# A nanobody against a Tenacibaculum lipocalin

The target was a lipocalin family protein from Tenacibaculum amylolyticum.

Target sequence: MMRNIKVVGIILLVQLCFSACSKNLEENEIQDQDPIIGTWHLFSEEGIELTLCEQKGTVTYGEDSIYTLNLYQLVDGECISDGEIDLGTWSNKGNGEYEIKTKVLDIESTSIQKIIFSDDFNSFTAEEENGYTYVVKRK

Starting nanobody, numbered sequentially along the chain: DVQLVESGGGLVQPGGSLRLSCAASESDVRLRYTAWYRQGPGEQRELVAVIISPSFTGYADSVKGRFTISRDNAKNMVYLLMSNLRPEDTAVYYCNRINGSPWGQGTQVTVSS

Structure prediction before any mutation:
């Protein structure tokens, strides 16, 4: 009776330790990664789907907090990149709000965007403070 | 190769308002990153406002709180709404792409009593 209880007790302790270790790894992984990190191609603005050439455009939220833009346009029927631009920095302010600080041609600005991810985190809708909305999809 | 076309200038009294418009000469060109500039008599062309759709608008200090840059996606138009105009805002106004394009003829804004 008591030997059997000790064996069951040992097995339970090992299982509890394994579960706790696994749980800690998952929590650390979640804390280390913002779902916005990565490259997103443009899809729509103000409820209107962009042209196929415009959809090649991307915004990148870097792990280094750099916000990068790469836009495309037609030039004589050919879809051509305007080049990548490190536009500024991004930060997560919580509650679905993201701050983007930019400097372009010596003009500095700050944008607060409310971001709602899709259930699979492969797209998001952003709304600027002025009510302007856009949708992007993970590249 | 793409020329932008400015319109909407005119003569207004101090404190008045005007809305300038910027359109591309070719329908395939999207005005996602566009800037407004102005050049007064005998002056160098200076930056006034910038829009980079979808994420950025910005203004020179001299016009903050009075001017608003915006974009109409459906019409592919960029606007500069100028409010509370002052005599020092008198200039020819130009729009241009941030990565550069040929300058248009501009649109004259004259603020005078």

All structures and outcomes described here were predicted, and none was measured.

## The CDR2 turn and neighboring CDR1

The first trial put glycine in place of Ser55, a binder CDR2 residue that only grazed target Ser111, Gln113 and Glu128. The variant was predicted to bind better and became the working design. The backbone of Gly55 formed hydrogen bonds to target Gln113 and Glu128, perhaps because a flexible residue without a side chain let the turn settle closer.

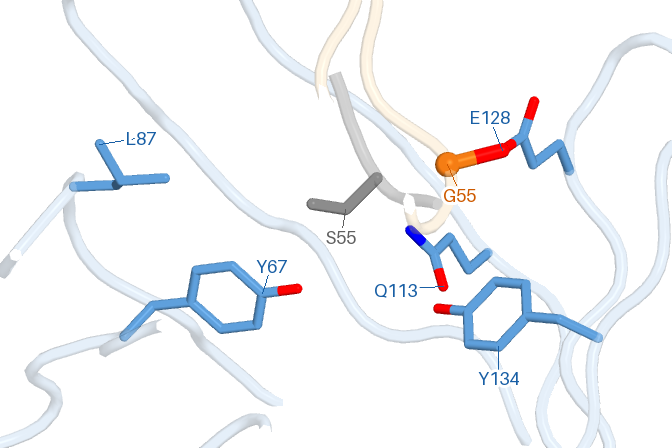
Glycine (new, orange) in place of binder Ser55 (old, gray), with target residues including Gln113 and Glu128 in blue. Dashes in these pictures mark polar contacts in a single prediction; only those that persist from model to model count as bonds in the text.

Valine was next tried in place of Pro54, which rested against target Leu42 and Tyr134. Modelled recognition continued essentially unaltered, and proline stayed. Val54 kept the Tyr134 contact and made a backbone hydrogen bond to target Glu45, while binder Arg32 lost its salt bridge to target Glu54. Gains and losses around the turn may have cancelled.

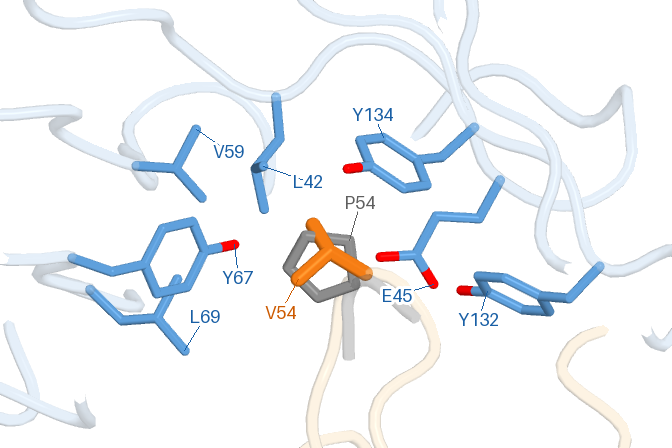
Valine in place of binder Pro54, with target Leu42, Glu45 and Tyr134.

In CDR1, alanine was put in place of Tyr33, which lay against target Leu71. The mutation improved predicted binding and joined Gly55 in the working design. Ala33 scarcely reached Leu71 and no new contact appeared, so the contacts did not explain the gain.

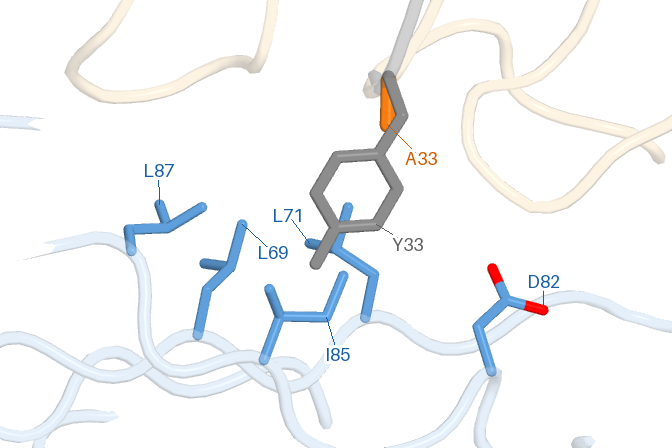
Alanine in place of binder Tyr33, with target Leu69, Leu71 and Leu87.

Glutamate in place of Ser53 changed a CDR2 residue in light contact with target Glu45, Leu71 and Tyr132. The variant roughly kept its computed affinity and was not adopted. Glu53 leaned on Tyr132, and binder Asn73 and Asn99 gained hydrogen bonds to the target. However, the new carboxylate lay near that of target Glu45, and repulsion may have offset these additions.

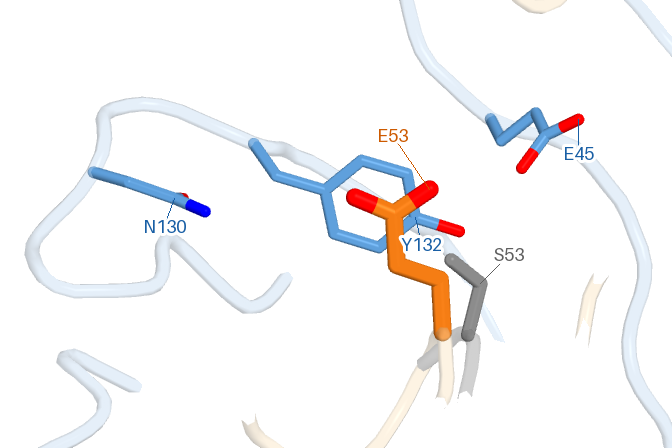
Glutamate in place of binder Ser53, with target Glu45, Asn130 and Tyr132.

## The acidic patch and the strand beside CDR2

Alanine was tested in place of Arg32, a CDR1 residue that formed salt bridges with target Glu45 and Glu54 and touched target Leu42, Leu50 and Leu71. Compared with the working design, this produced looser predicted binding. Ala32 retained only a faint contact with Leu71, and binder Arg30 and Gly55 lost backbone hydrogen bonds. Arginine probably suited the site because its charged tip met the acids while its long stem lay among the leucines.

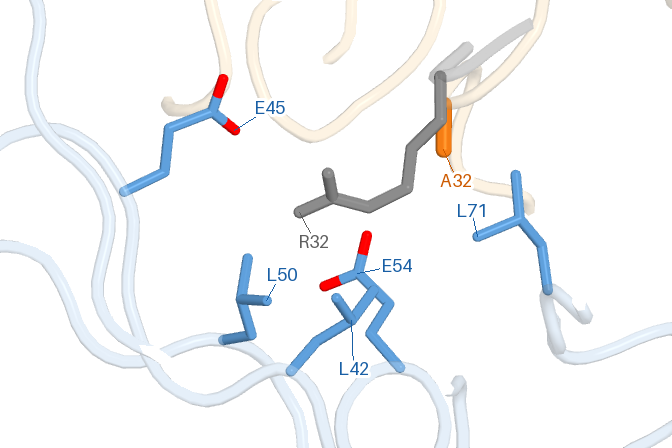
Alanine in place of binder Arg32, with target Glu45, Glu54 and nearby leucines.

Proline was then put in place of Gly58, a CDR2 residue that just brushed target Ile107. This variant bound worse in the model. Pro58 pressed against target Ile107 and Ser109, but the backbone hydrogen bond from binder Thr57 to Ser109 disappeared and binder Phe56 changed partners. The rigid ring probably disturbed the way the binder's backbone met this target strand.

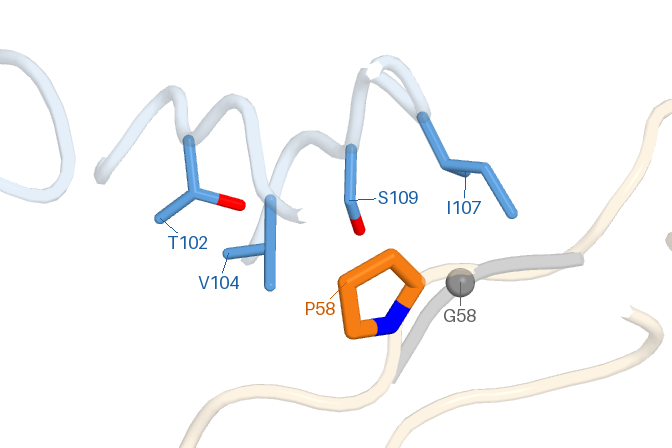
Proline in place of binder Gly58, with target Ile107 and Ser109.

Phenylalanine in place of Arg32 offered a large, uncharged side chain where arginine had engaged target Glu45, Glu54 and the adjacent leucines. Predicted recognition deteriorated. Phe32 lay against Glu54, but the salt bridges and leucine contacts were gone, and new hydrogen bonds from binder Ser53 and Asn73 to Glu45 did not compensate. Together with the alanine result, this suggested that bulk could not replace arginine's charge and reach.

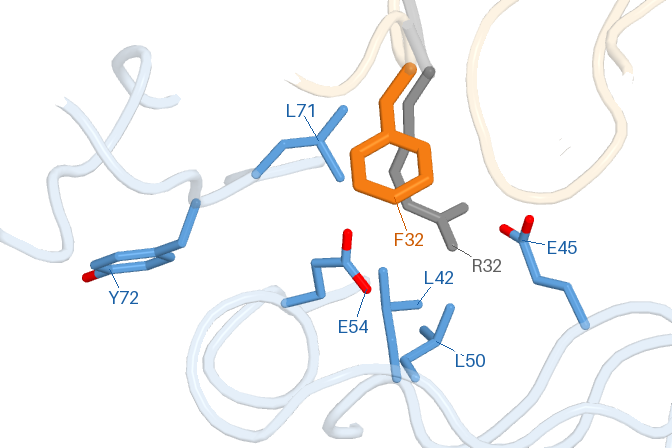
Phenylalanine in place of binder Arg32, with target Glu45, Glu54 and Leu71.

## The hydrophobic ridge and the margins

In CDR3, threonine was tried in place of Ile98, which made glancing contact with target Val104 and Leu105. The mutation had no appreciable effect on computed binding and was left out. Thr98 settled against Leu105, so a smaller branched side chain seemed sufficient there.

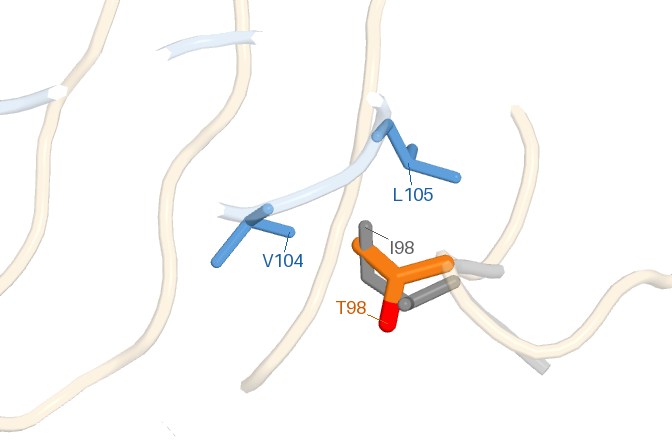
Threonine in place of binder Ile98, with target Val104 and Leu105.

Tryptophan in place of Phe56 enlarged a CDR2 ring that covered target Thr102, Val104 and Ser109. The variant lost predicted affinity. Trp56 nevertheless kept those partners and added a hydrogen bond to Thr102 and a backbone hydrogen bond to target Glu128. The contacts left the loss unexplained, although the larger ring may have been harder to accommodate.

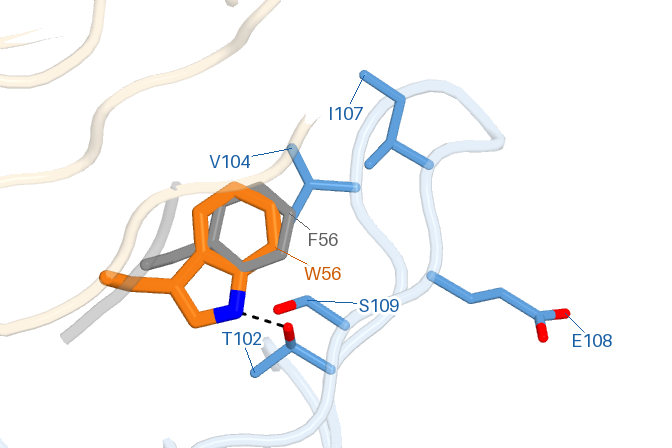
Tryptophan in place of binder Phe56, with target Thr102, Val104 and Ser109.

Serine was put in place of Asp28, a CDR1 residue lying against target Leu74. Predicted binding was about equivalent to that of the working design, which kept aspartate. Ser28 only skimmed target Gln73 and Leu74, while binder Arg71 gained a hydrogen bond to target Tyr132. The aspartate's contact apparently contributed little.

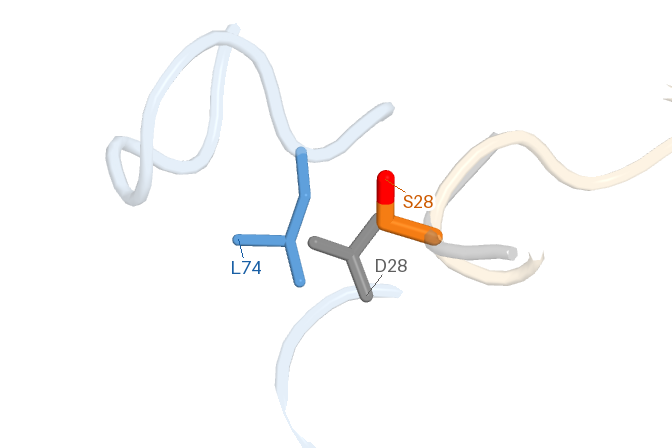
Serine in place of binder Asp28, with target Leu74.

## CDR2 across the target's strands

Tyrosine was tested in place of Gly58, which had only slight contact with target Ile107. The variant was predicted to bind far worse. Tyr58 rested on Ile107, but binder Thr57 lost its backbone hydrogen bond to target Ser109, as it had with proline. That such different residues broke the same bond suggested that glycine allowed a close approach which side chains obstructed.

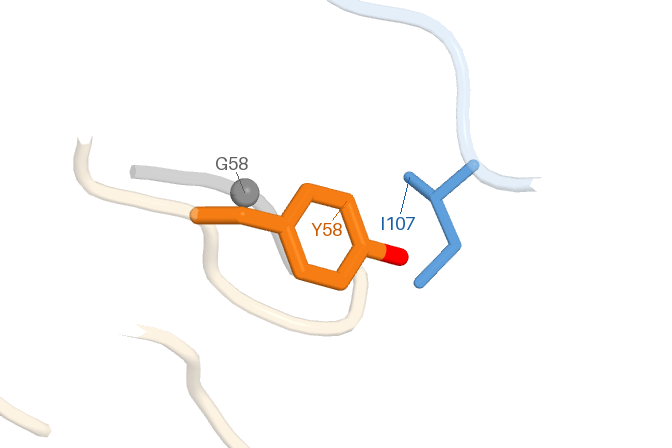
Tyrosine in place of binder Gly58, with target Ile107.

Arginine in place of Ser53 brought a positive charge to the position that lightly touched target Glu45, Leu71 and Tyr132. Modelled recognition remained much the same, and serine stayed. Arg53 formed a salt bridge with target Glu128 and hydrogen bonds with target Tyr67 and Tyr134. The binder also shifted on the target, losing contacts that included the bridge from its Arg32 to target Glu54. Either charge at position 53 thus seemed to bring costs that matched its benefits.

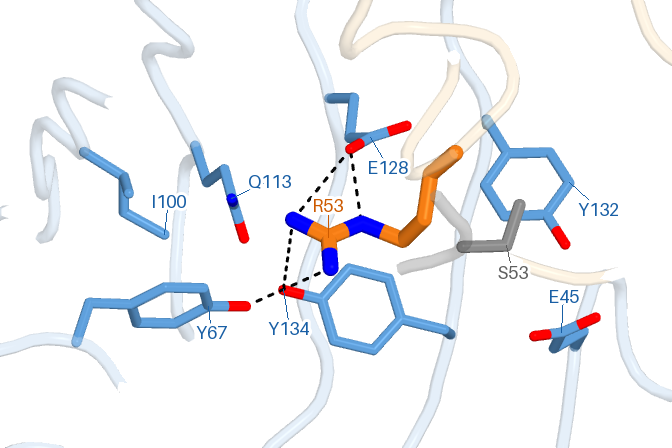
Arginine in place of binder Ser53, with target Tyr67, Glu128 and Tyr134.

Isoleucine was put in place of Phe56, whose ring lay over target Thr102, Val104 and Ser109. The mutation improved predicted binding and was carried forward with Ala33 and Gly55. Ile56 itself packed only against Thr102, but binder Val50 now reached target Ile107 and binder Ile52 reached target Leu69. Some contacts lapsed, including the bond from binder Gly55 to target Glu128, which therefore appeared dispensable. Given the tryptophan result, less bulk here may have let neighboring residues fit better.

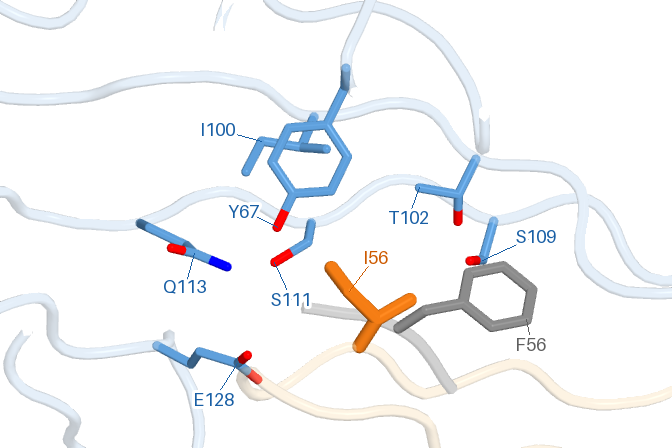
Isoleucine in place of binder Phe56, with target Tyr67, Thr102 and Ser109.

Proline in place of Gly58 was tried again in the new working design, where the glycine grazed target Ile107 and Ser109. The variant lost computed affinity. Pro58 met target Val104, Ile107 and Ser109, yet the backbone bond between binder Thr57 and Ser109 broke once more. Extra packing again seemed a poor exchange for it.

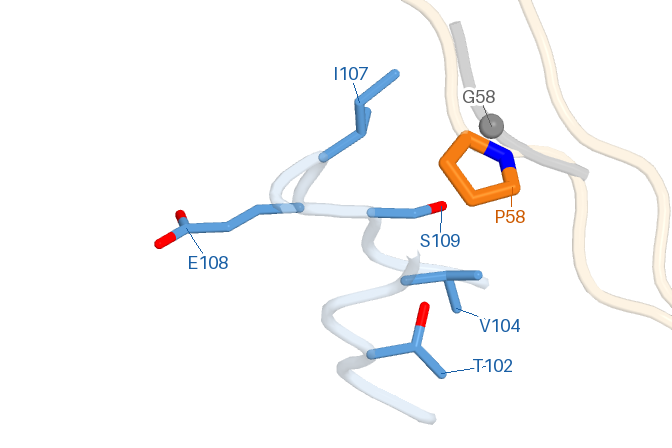
Proline in place of binder Gly58, with target Val104, Ile107 and Ser109.

## The aliphatic contacts and the CDR1 rim

Threonine in place of Val50 introduced a hydroxyl at a CDR2 position touching target Val104 and Ile107. It produced predicted binding comparable to that of the working design and was not retained. Thr50 held only Val104, while binder Ser53 gained contact with target Leu71. Its close resemblance to valine in shape probably made it tolerable.

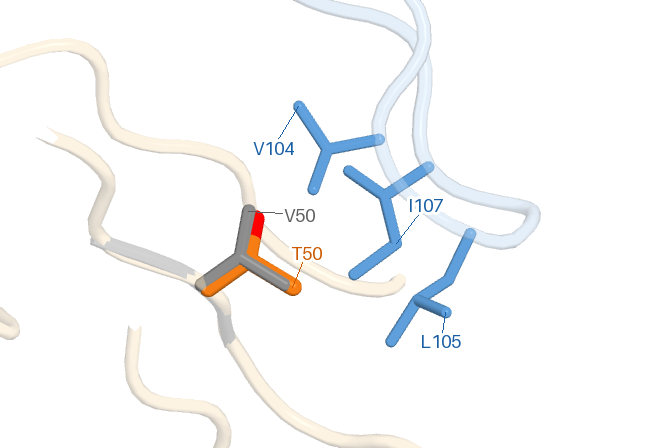
Threonine in place of binder Val50, with target Val104, Leu105 and Ile107.

Phenylalanine in place of Val50 set a ring where valine had met target Val104 and Ile107. This variant bound worse in the model. Phe50 kept both partners, but binder Ile52 lost target Leu69 and Leu71, and binder Ile98 lost Val104. The ring may have acted as a wedge that lifted its neighbors away.

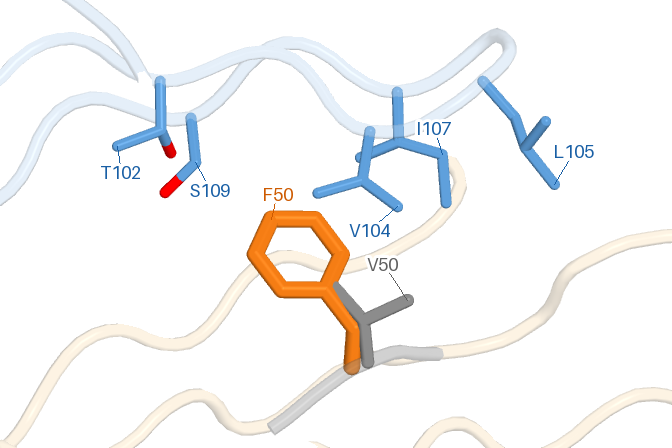
Phenylalanine in place of binder Val50, with target Thr102, Val104 and Ile107.

Threonine was tested in place of Ile52, a CDR2 residue nestled among target Leu69, Leu71 and Leu87. Predicted recognition deteriorated sharply. Thr52 touched target Val104 instead of the leucines, and the binder's framework Arg71 lost its salt bridge to target Glu54. A shorter, more polar side chain was probably unable to cover this hydrophobic patch.

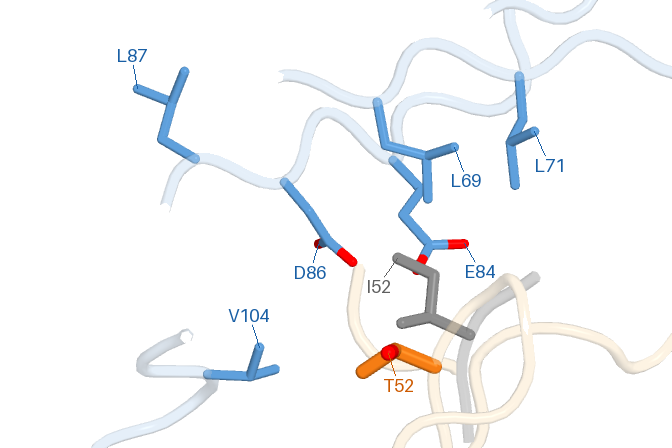
Threonine in place of binder Ile52, with target Leu69, Leu71, Leu87 and Val104.

Lysine in place of Asp28 reversed the charge of a CDR1 residue that by then had no persistent target contact. The mutation weakened predicted binding. Lys28 found no steady partner either, although distant packing was rearranged, with binder Val50 losing target Ile107 and binder Ile52 exchanging target Leu71 for Val104. No local contact accounted for the result.

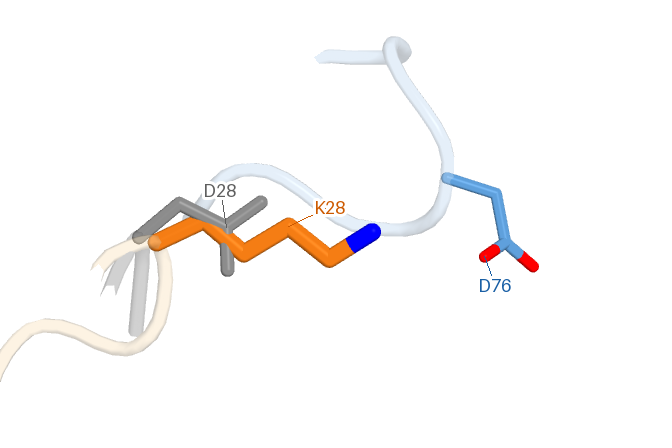
Lysine in place of binder Asp28, with target Asp76.

## The whole interface

The best design carried alanine in place of Tyr33, glycine in place of Ser55 and isoleucine in place of Phe56. It was predicted to bind far better than the starting nanobody, and its interface was modelled with confidence.

Final sequence: DVQLVESGGGLVQPGGSLRLSCAASESDVRLRATAWYRQGPGEQRELVAVIISPGITGYADSVKGRFTISRDNAKNMVYLLMSNLRPEDTAVYYCNRINGSPWGQGTQVTVSS

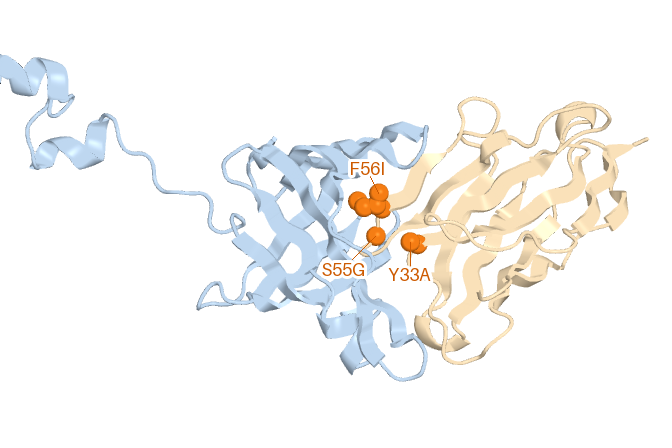
The final complex, with the target in pale blue, the binder in pale orange and the side chains changed from the start as orange spheres.

The predictions favored a binder that met target Glu45 and Glu54 with long, positive side chains, supplied by its Arg30, Arg32 and Arg71. They also favored aliphatic packing, with binder Ile52 on target Leu69, Leu71 and Leu87, and binder Leu47, Val50 and Ile98 along the ridge of target Val104, Leu105 and Ile107. Among these binder residues the evidence was strongest for Arg32 and Ile52, whereas Arg30, Leu47 and Arg71 were never varied.

Elsewhere on the binder, the predictions preferred modest size: alanine at 33, glycine at 55, isoleucine over an aromatic ring at 56, and glycine at 58, which preserved the backbone bond from Thr57 to target Ser109. Positions 53, 54 and 98 tolerated the mutations tried without benefit. The changes to avoid, by these predictions, were removing arginine at 32, making 52 smaller and polar, adding bulk at 50, 56 or 58, and placing lysine at 28.